# Side-chain replacements in a minibinder against an actinomycete Aha1-like protein

The starting design was a helical minibinder of 87 residues, modelled with its first and fourth helices against the target, an Activator of Hsp90 ATPase homologue 1/2-like C-terminal domain-containing protein from Actinomycetes. All structures and outcomes here were computed, so they are plausible predictions that no measurement has confirmed.

Target sequence: MLGSLRAEDGRGVVRLEDRVRAAPDDVWSALTSRDRLAVWLGEVDGDLREGGELRARFVATGWEGVVRVRECRPGERLVVETSTPDQPDGRFEISLDVEGECTHLVVEDHGVPLDQVAAYAAGDQVHVEDLVSHLGGGERCDARARFEVLHPLYQRLGLLG

Starting binder sequence: SVKENAKKLIKLAENLEGISEESLGLLKKHFSQVADSDDKNEQVSGFENAIEVLKKIERDNKESEMLELVKYMREIAEKNLEKAKAQ

The predicted pose of the binder on its target:
């Protein structure tokens, strides 16, 4: 399911939602366990606890940078800030809520350059789809092929308040 | 407002590629009924009819690159249908 795009204070926000047939603790483990992150997202080195700092290298997109953990409430909420020399600093907010036998997953990417919001949304969705696949016992997608499908759709979608 | 969202859905329909002109025309007609009316029953009817057209588009265009966008439009229309009913 495509996410939504909005403007906030002159910057873009990408909001992705999914209802995952997994317990919140399992989703949390996938987001915070180094061994699991290595399967679907990439390698991380450092401290994943609140106030911690880690270095990350994402497999699908090739992104490398520093991630700082600003909020960490196990099974409920993770807020991180990202930085790299060649791109604006970013902020990801991830929330988990129990909904019956599912977890309601919300991922927001804040501080996105408005003229790149469609590209950021496509990349973010590839990662979320790989997370959901991993939780179901599946493998990562072909990220380049998937991005080429998603990016034009987000360009057509545009900002929807 | 449901009227503003109907106007956004019309713009999205105009950006669909590979979908029949008949289906696109029906989408624009039904969303325009919502956008142009303050009457609850006309807004509800407009959304209901547009959702059925979107479902038909999904069935008829399963291999289209637009399919995920059409599904997104249907979800938004369904949410706004519930808002219109609750007015």
């Amino acid at each position: 399911m495509l996410g939504s795009l909005r403007a906030e204070d002159g910057r873009g926000v990408v909001r992705l939602e999914d209802r995952v047939r997994a317990a919140p603790d399992d989703v949390w483990s996938a987001l915070t366990s180094r061994d699991r992150l290595a399967v679907w997202l990439g390698e991380v080195d450092g401290d994943l606890r609140e106030g911690g700092e880690l270095r990350a290298r994402f497999v699908a997109t090739g992104w490398e940078g520093v991630v700082r953990v600003r909020e960490c409430r196990p099974g409920e909420r993770l807020v991180v800030e990202t930085s790299t020399p060649d791109q604006p600093d970013g902020r990801f907010e991830i929330s988990l809520d129990v909904e019956g036998e599912c977890t309601h997953l919300v991922v927001e990417d804040h501080g996105v350059p408005l003229d790149q919001v469609a590209a950021y949304a496509a990349g973010d969705q590839v990662h979320v789809e790989d997370l959901v696949s991993h939780l179901g016992g599946g493998e990562r997608c072909d990220a380049r092929a998937r991005f080429e499908v998603l990016h034009p759709l987000y360009q057509r979608l545009g900002l929807l308040g | 407002s449901v009227k503003e969202n109907a106007k956004k859905l019309i713009k999205l329909a105009e950006n669909l590629e590979g979908i029949s002109e008949e289906s696109l025309g029906l989408l624009k007609k039904h969303f325009s009924q919502v956008a142009d009316s303050d009457d609850k029953n006309e807004q509800v009817s407009g959304f209901e009819n547009a959702i059925e057209v979107l479902k038909k588009i999904e069935r008829d265009n399963k291999e289209s690159e637009m399919l995920e966008l059409v599904k997104y439009m249907r979800e938004i229309a369904e949410k706004n249908l519930e808002k219109a009913k609750a007015q």

The binder sat where the target's N-terminus lies beside its C-terminal helix and tail. From binder helix 1 and the following loop, K8, L12, N15 and E17 met the target stretch containing R156, L157 and L160. On helix 4, M66, L69 and Y72 together covered the same three residues and target L2, while binder E68 paired with target R146 and binder E75 rested against target M1.

Each candidate was made from, and compared with, the best design so far, called the reference.

## 1. M66Q

The first candidate put glutamine in place of binder M66, a helix 4 residue that lay against target R156. The modelled interface deteriorated sharply, and the binder could no longer be placed with confidence. Methionine can pack along the nonpolar part of an arginine side chain. Glutamine, similar in length but polar and neutral, probably gave up that packing without offering enough in return.

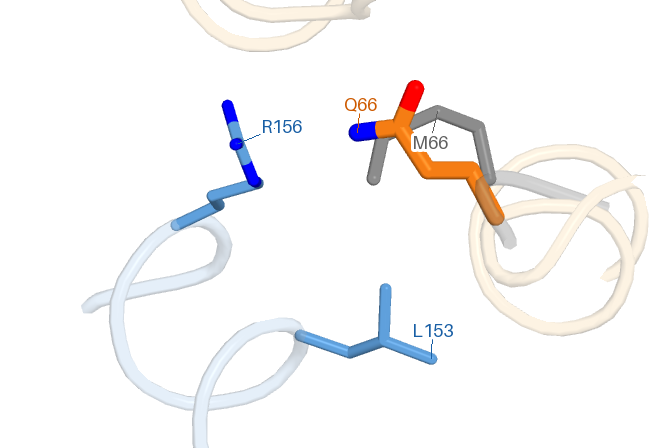
M66Q overlaid on the reference pose, with the old side chain in gray, the new one in orange and target L153 and R156 in blue. These views use one predicted model apiece and draw its polar contacts as dashes; the text follows the consensus of the predictions, so the two can differ.

## 2. E17R/L69Y/E75H

Three binder residues changed together: E17 had formed a salt bridge with target R156, L69 had touched target L2 and R156, and E75 had touched target M1. This candidate came out far behind in the prediction, with no reliable pose. Arginine at 17 may have repelled R156, and tyrosine may have been too large for position 69, but the effects could not be separated.

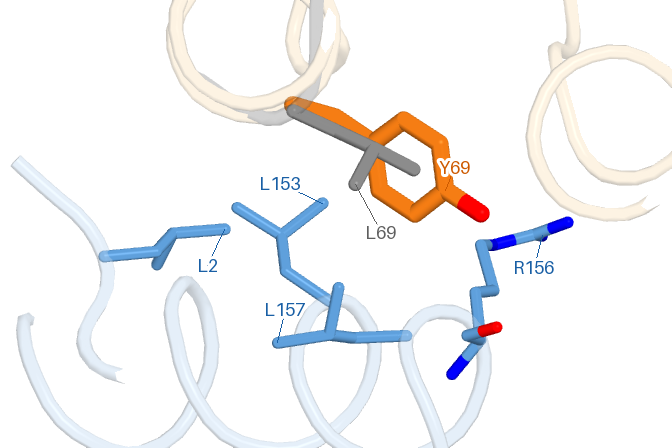
L69Y superimposed on the reference pose, with target L2, L153, R156 and L157.

## 3. E17L/E68L/K71Y

Leucines replaced binder E17 and E68, the partners of target R156 and R146, and tyrosine replaced binder K71, which had no consistent contact. The result was expected to be a much weaker binder, and its placement was uncertain. Losing both salt bridges is a plausible cause, since leucine cannot balance an arginine's charge, although K71Y may have contributed.

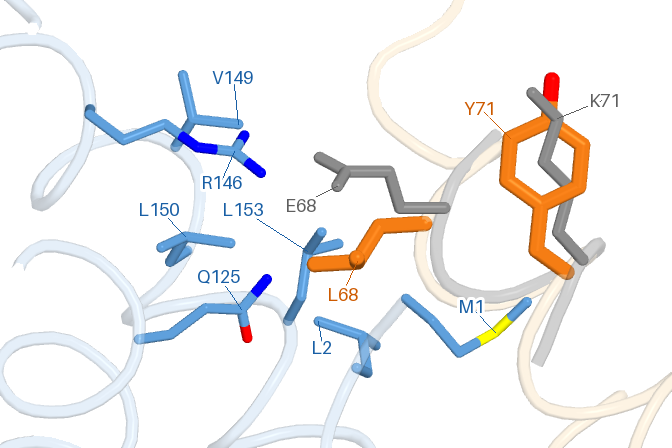
E68L and K71Y laid onto the reference pose, with target residues including M1, L2, R146 and L150.

## 4. L69D

Binder L69, on helix 4 against target L2 and R156, became aspartate. The replacement was predicted to be harmful, and it left no trustworthy contacts to examine. An acid near arginine can look attractive, but this position also faced a leucine. Burying a short, charged side chain there probably cost more than any attraction to R156 could repay.

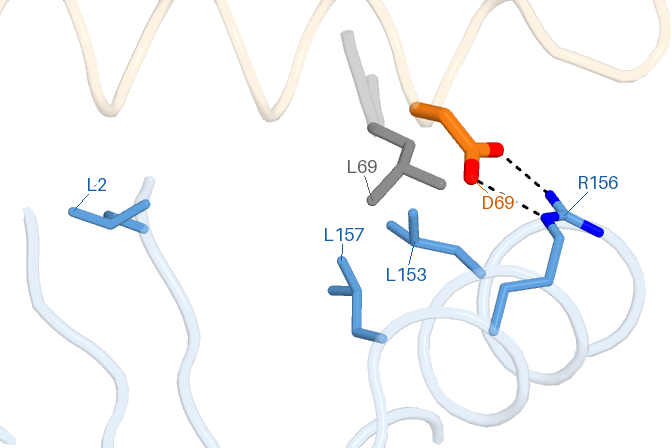
L69D among target L2, L153, R156 and L157.

## 5. M66K

This candidate exchanged binder M66, with its contact to target R156, for lysine. The change was expected to reduce affinity greatly, and no dependable pose emerged. Lysine is long and flexible like methionine, but its positive tip was probably unwelcome beside the arginine. The starting design remained the reference.

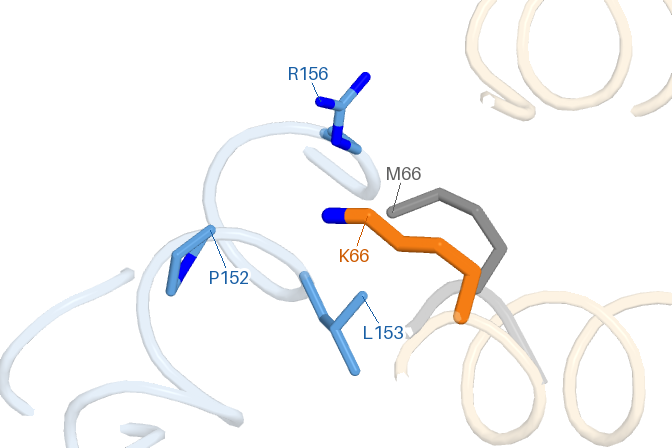
M66K overlaid on the reference pose near target P152, L153 and R156.

## 6. E65P

Proline replaced binder E65, a loop residue just before helix 4 that only grazed target L153. The modelled interface improved, and E65P was carried forward. P65 made the same marginal contact, so the contacts did not explain the gain. Proline restricts the backbone and often suits the start of a helix, so it may have steadied the segment carrying binder M66, E68 and L69.

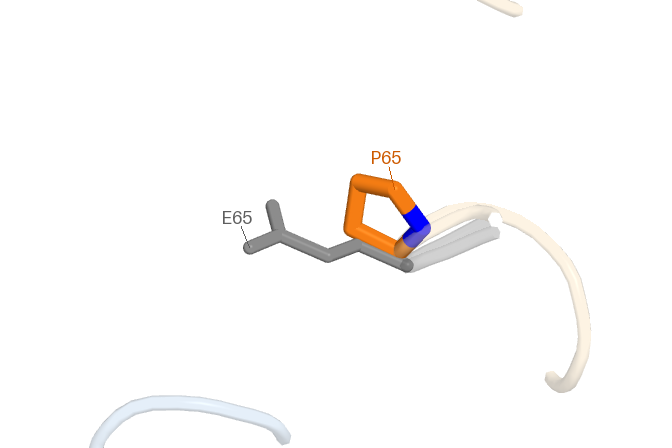
E65P on the binder, with no target residue near enough to be drawn.

## 7. L69F

With P65 in place, binder L69 was changed to phenylalanine at its contact with target L2 and R156. The prediction put this candidate far behind the reference and gave it no convincing pose. Hydrophobicity alone was apparently insufficient, and a rigid ring may not have fitted the space that leucine filled. Together with the aspartate and tyrosine variants, this suggested a position sensitive to both size and polarity.

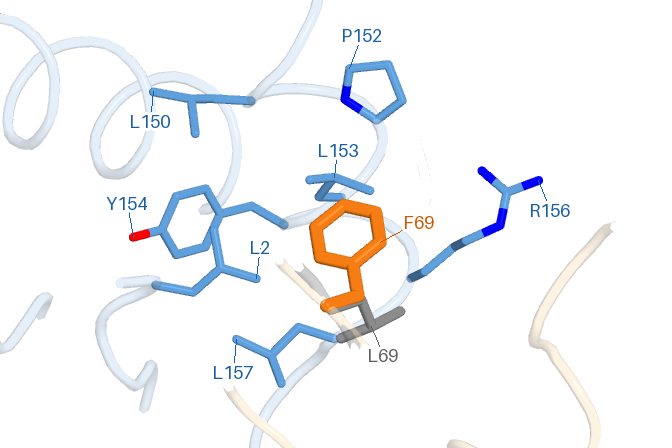
L69F superimposed on the reference pose, with target residues including L2, L153, R156 and L157.

## 8. N15T

Binder N15 on helix 1, which had a backbone hydrogen bond with target R156, became threonine. This was predicted to be helpful, and the candidate became the reference.

T15 kept the hydrogen bond and also packed against R156. Elsewhere, binder L12 gained contact with target L160 as binder Y72 lost it, and binder E17 stopped packing against R156 while retaining its salt bridge. Threonine's methyl group may have allowed a closer fit along the arginine.

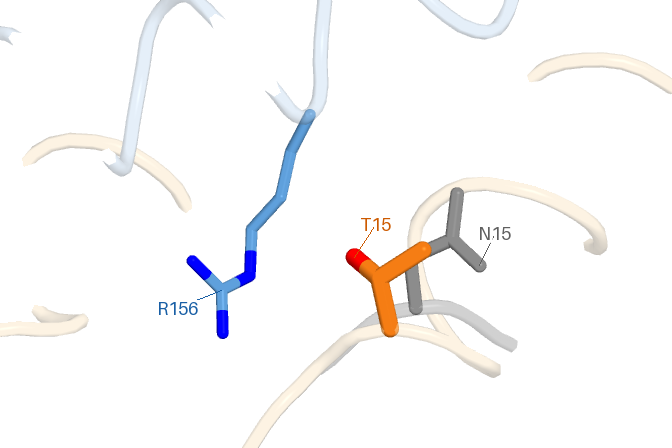
N15T beside target R156.

## 9. L12F/M66S/E68D

In the reference, binder L12 touched target R156, L157 and L160, binder M66 lay against target L153 and R156, and binder E68 paired with target R146. They became phenylalanine, serine and aspartate, respectively. The modelled interface deteriorated severely, leaving the pose unresolved. The ring may have crowded its neighbours, serine offered little packing surface, and the shorter acid may have fallen short of R146. None of these explanations was tested alone.

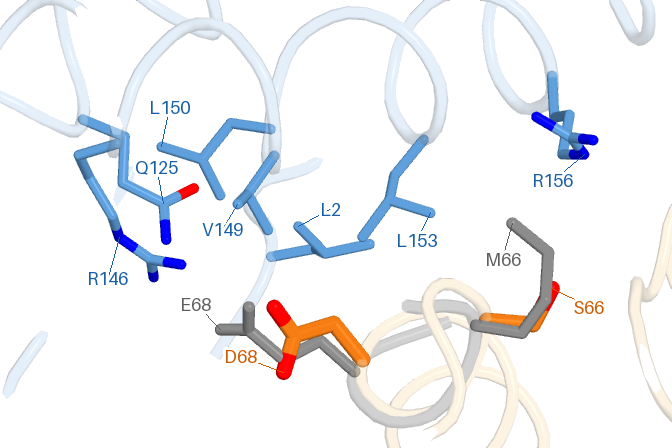
E68D and M66S laid onto the reference pose, with target residues including R146, L153 and R156.

## 10. K11I/E17K/E68Y

Isoleucine replaced binder K11, which by now rested on target L160, while lysine and tyrosine replaced binder E17 and E68, the acids paired with target R156 and R146. The combination was predicted to be very harmful, and no clear binding arrangement was found. As in candidate 3, both salt bridges were removed, this time with a positive charge introduced near R156. That offered a likely explanation, though the role of K11I stayed unknown.

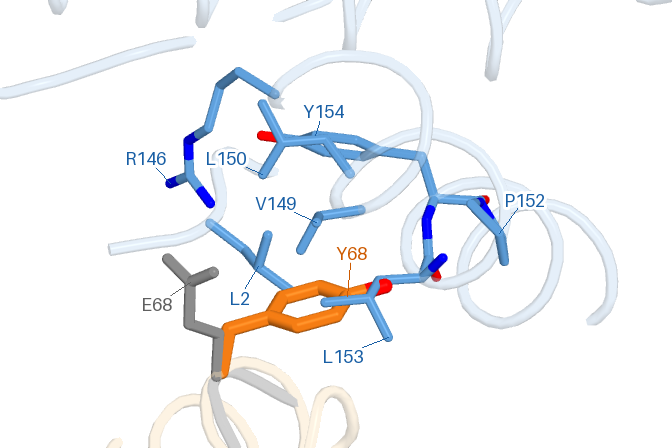
E68Y overlaid on the reference pose, with target residues including L2, R146, V149 and L150.

## 11. E17R/E68F/E75K

The same two binder glutamates, E17 and E68, became arginine and phenylalanine, and binder E75, next to target M1, became lysine. A much weaker binder was expected, with a pose too uncertain to interpret. Trading three acids for two bases and a ring made the binder considerably more positive, probably a poor match for a site presenting R146 and R156. Again, no single replacement could be blamed.

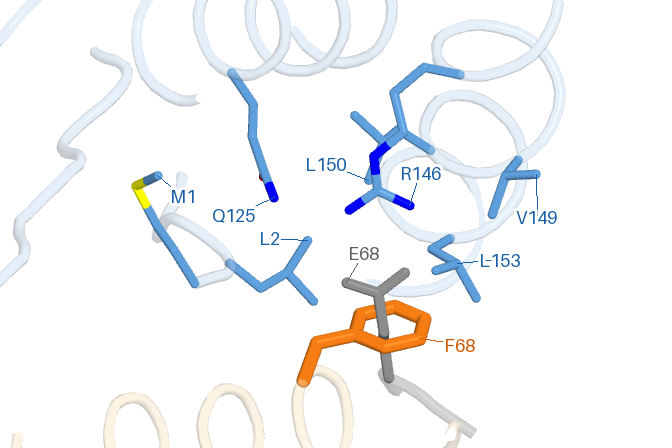
E68F with nearby target residues, including L2, Q125, R146 and L150.

## 12. Y72K

Lysine replaced binder Y72, a helix 4 residue lying against target L2 and L157. The candidate came out ahead in the prediction, and Y72K joined E65P and N15T in the reference.

K72 still packed against both leucines, and it added hydrogen bonds to the backbone of target L2 and G3, as well as to target S4. Binder L9 and I76 picked up contacts with target L160. The contacts of binder L12 with target L160, binder M66 with target L153 and binder E75 with target M1 were lost.

Lysine probably suited both features of this spot: its carbon chain could cover the leucines while its amino group reached polar atoms along the target's N-terminal segment.

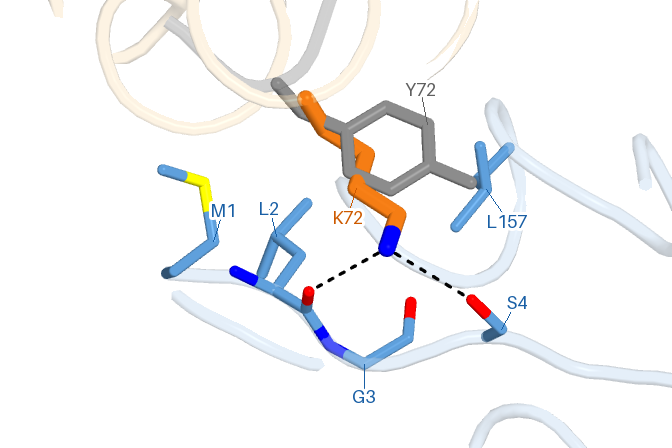
Y72K with target M1, L2, G3, S4 and L157.

## 13. K8Q/L9V/K71Q

On helix 1, binder K8 and L9, both touching target L160, became glutamine and valine. Binder K71, which now lay against target M1, also became glutamine. Together the replacements were expected to enhance affinity, and all three were kept.

V9 held on to L160, whereas Q8 and Q71 only skimmed their former partners. Binder L12 regained target L160 and binder I76 reached target G161, while binder T15 stopped packing against target R156. The smaller valine may have let the target's tail settle in, or removing two positive charges may have suited this site. The credit belonged to the set.

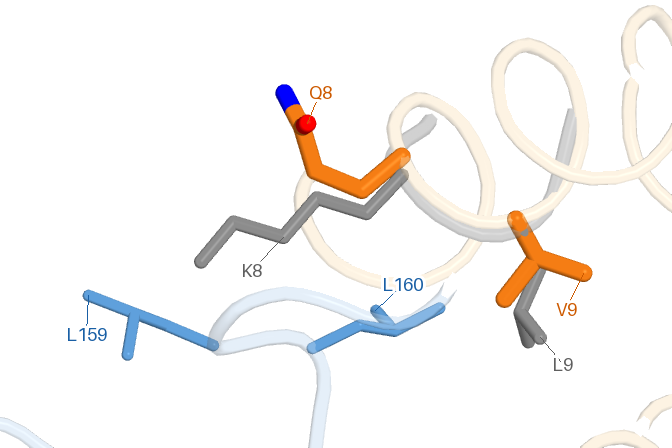
K8Q and L9V near target L159 and L160.

## 14. L26Q/M66D/N80D

Binder L26 on helix 2, without a regular target contact, became glutamine. Aspartates replaced binder M66, which packed against target R156, and binder N80, which just brushed target G161. The combination was predicted to be harmless but no better, so the reference stood.

D66 formed a salt bridge with R156, while Q26 and D80 made no lasting contact. Binder E17 lost its own bridge to R156, binder T15 gained a hydrogen bond to it, and binder N5 took over from L12 in touching target L160. Unlike glutamine, lysine or serine, aspartate could plausibly make up for methionine's packing with a charge pair, although the background and accompanying replacements also differed.

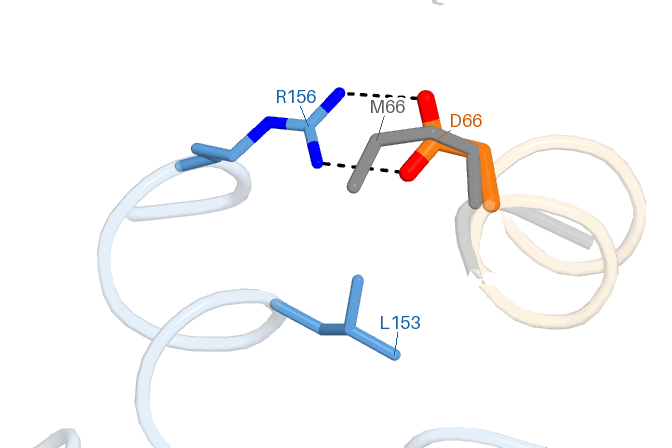
M66D beside target L153 and R156.

## 15. E17D

Binder E17, the loop residue paired with target R156, was shortened to aspartate. The candidate came out about level in the prediction and was not carried forward. D17 preserved the salt bridge, suggesting that negative charge mattered more here than length, perhaps because the loop and the arginine could adjust to each other.

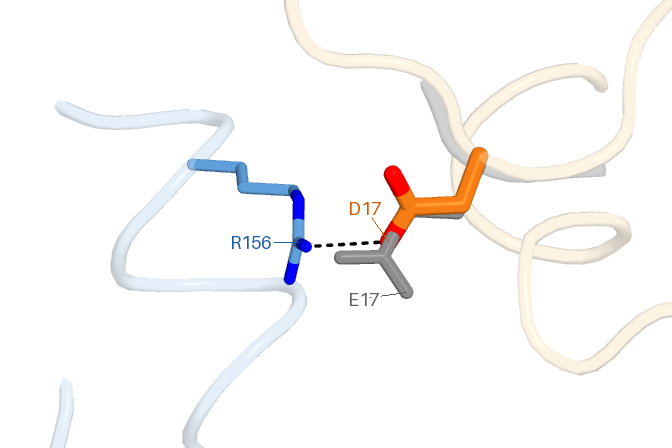
E17D next to target R156.

## The best design and what the target favored

Candidate 13 was the best design overall, carrying K8Q/L9V/N15T/E65P/K71Q/Y72K. It came out far ahead of the start in the prediction, with a confidently modelled interface.

Final binder sequence: SVKENAKQVIKLAETLEGISEESLGLLKKHFSQVADSDDKNEQVSGFENAIEVLKKIERDNKESPMLELVQKMREIAEKNLEKAKAQ

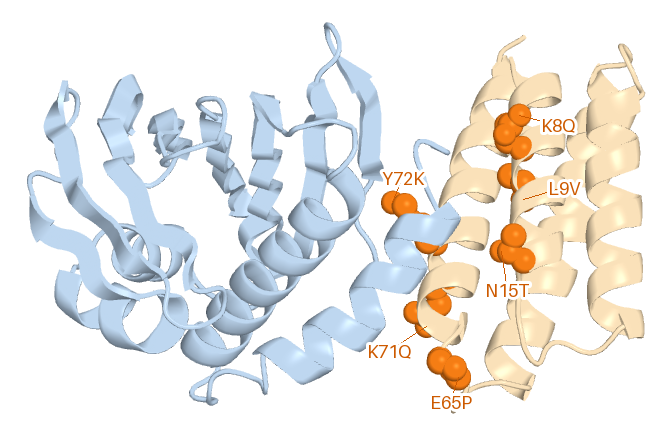
The whole final complex, with the target in pale blue, the binder in pale orange and the side chains that differ from the start as orange spheres.

The predictions favored aliphatic side chains over target L2, L157, L160 and the stem of R156, supplied by binder V9, L12, L69 and I76. Leucine was preferred at 69 over both an acid and an aromatic ring. Beside this patch, they favored lysine at binder position 72, where it combined packing with hydrogen bonds to the target's N-terminal segment. Proline at 65 and threonine at 15 were also predicted to help, though neither was a main contact in the final model.

Around the target's arginines, the predictions favored either acid at binder position 17 for R156, and glutamate at 68 for R146, although E68 was only ever changed in combinations. Position 66 suited methionine, with aspartate tolerated in one combination. The choices to avoid, on these predictions, were neutral polar or positive residues at 66, rings or an acid at 69, and combinations that stripped the acids from 17 and 68 or put a positive charge opposite target R156.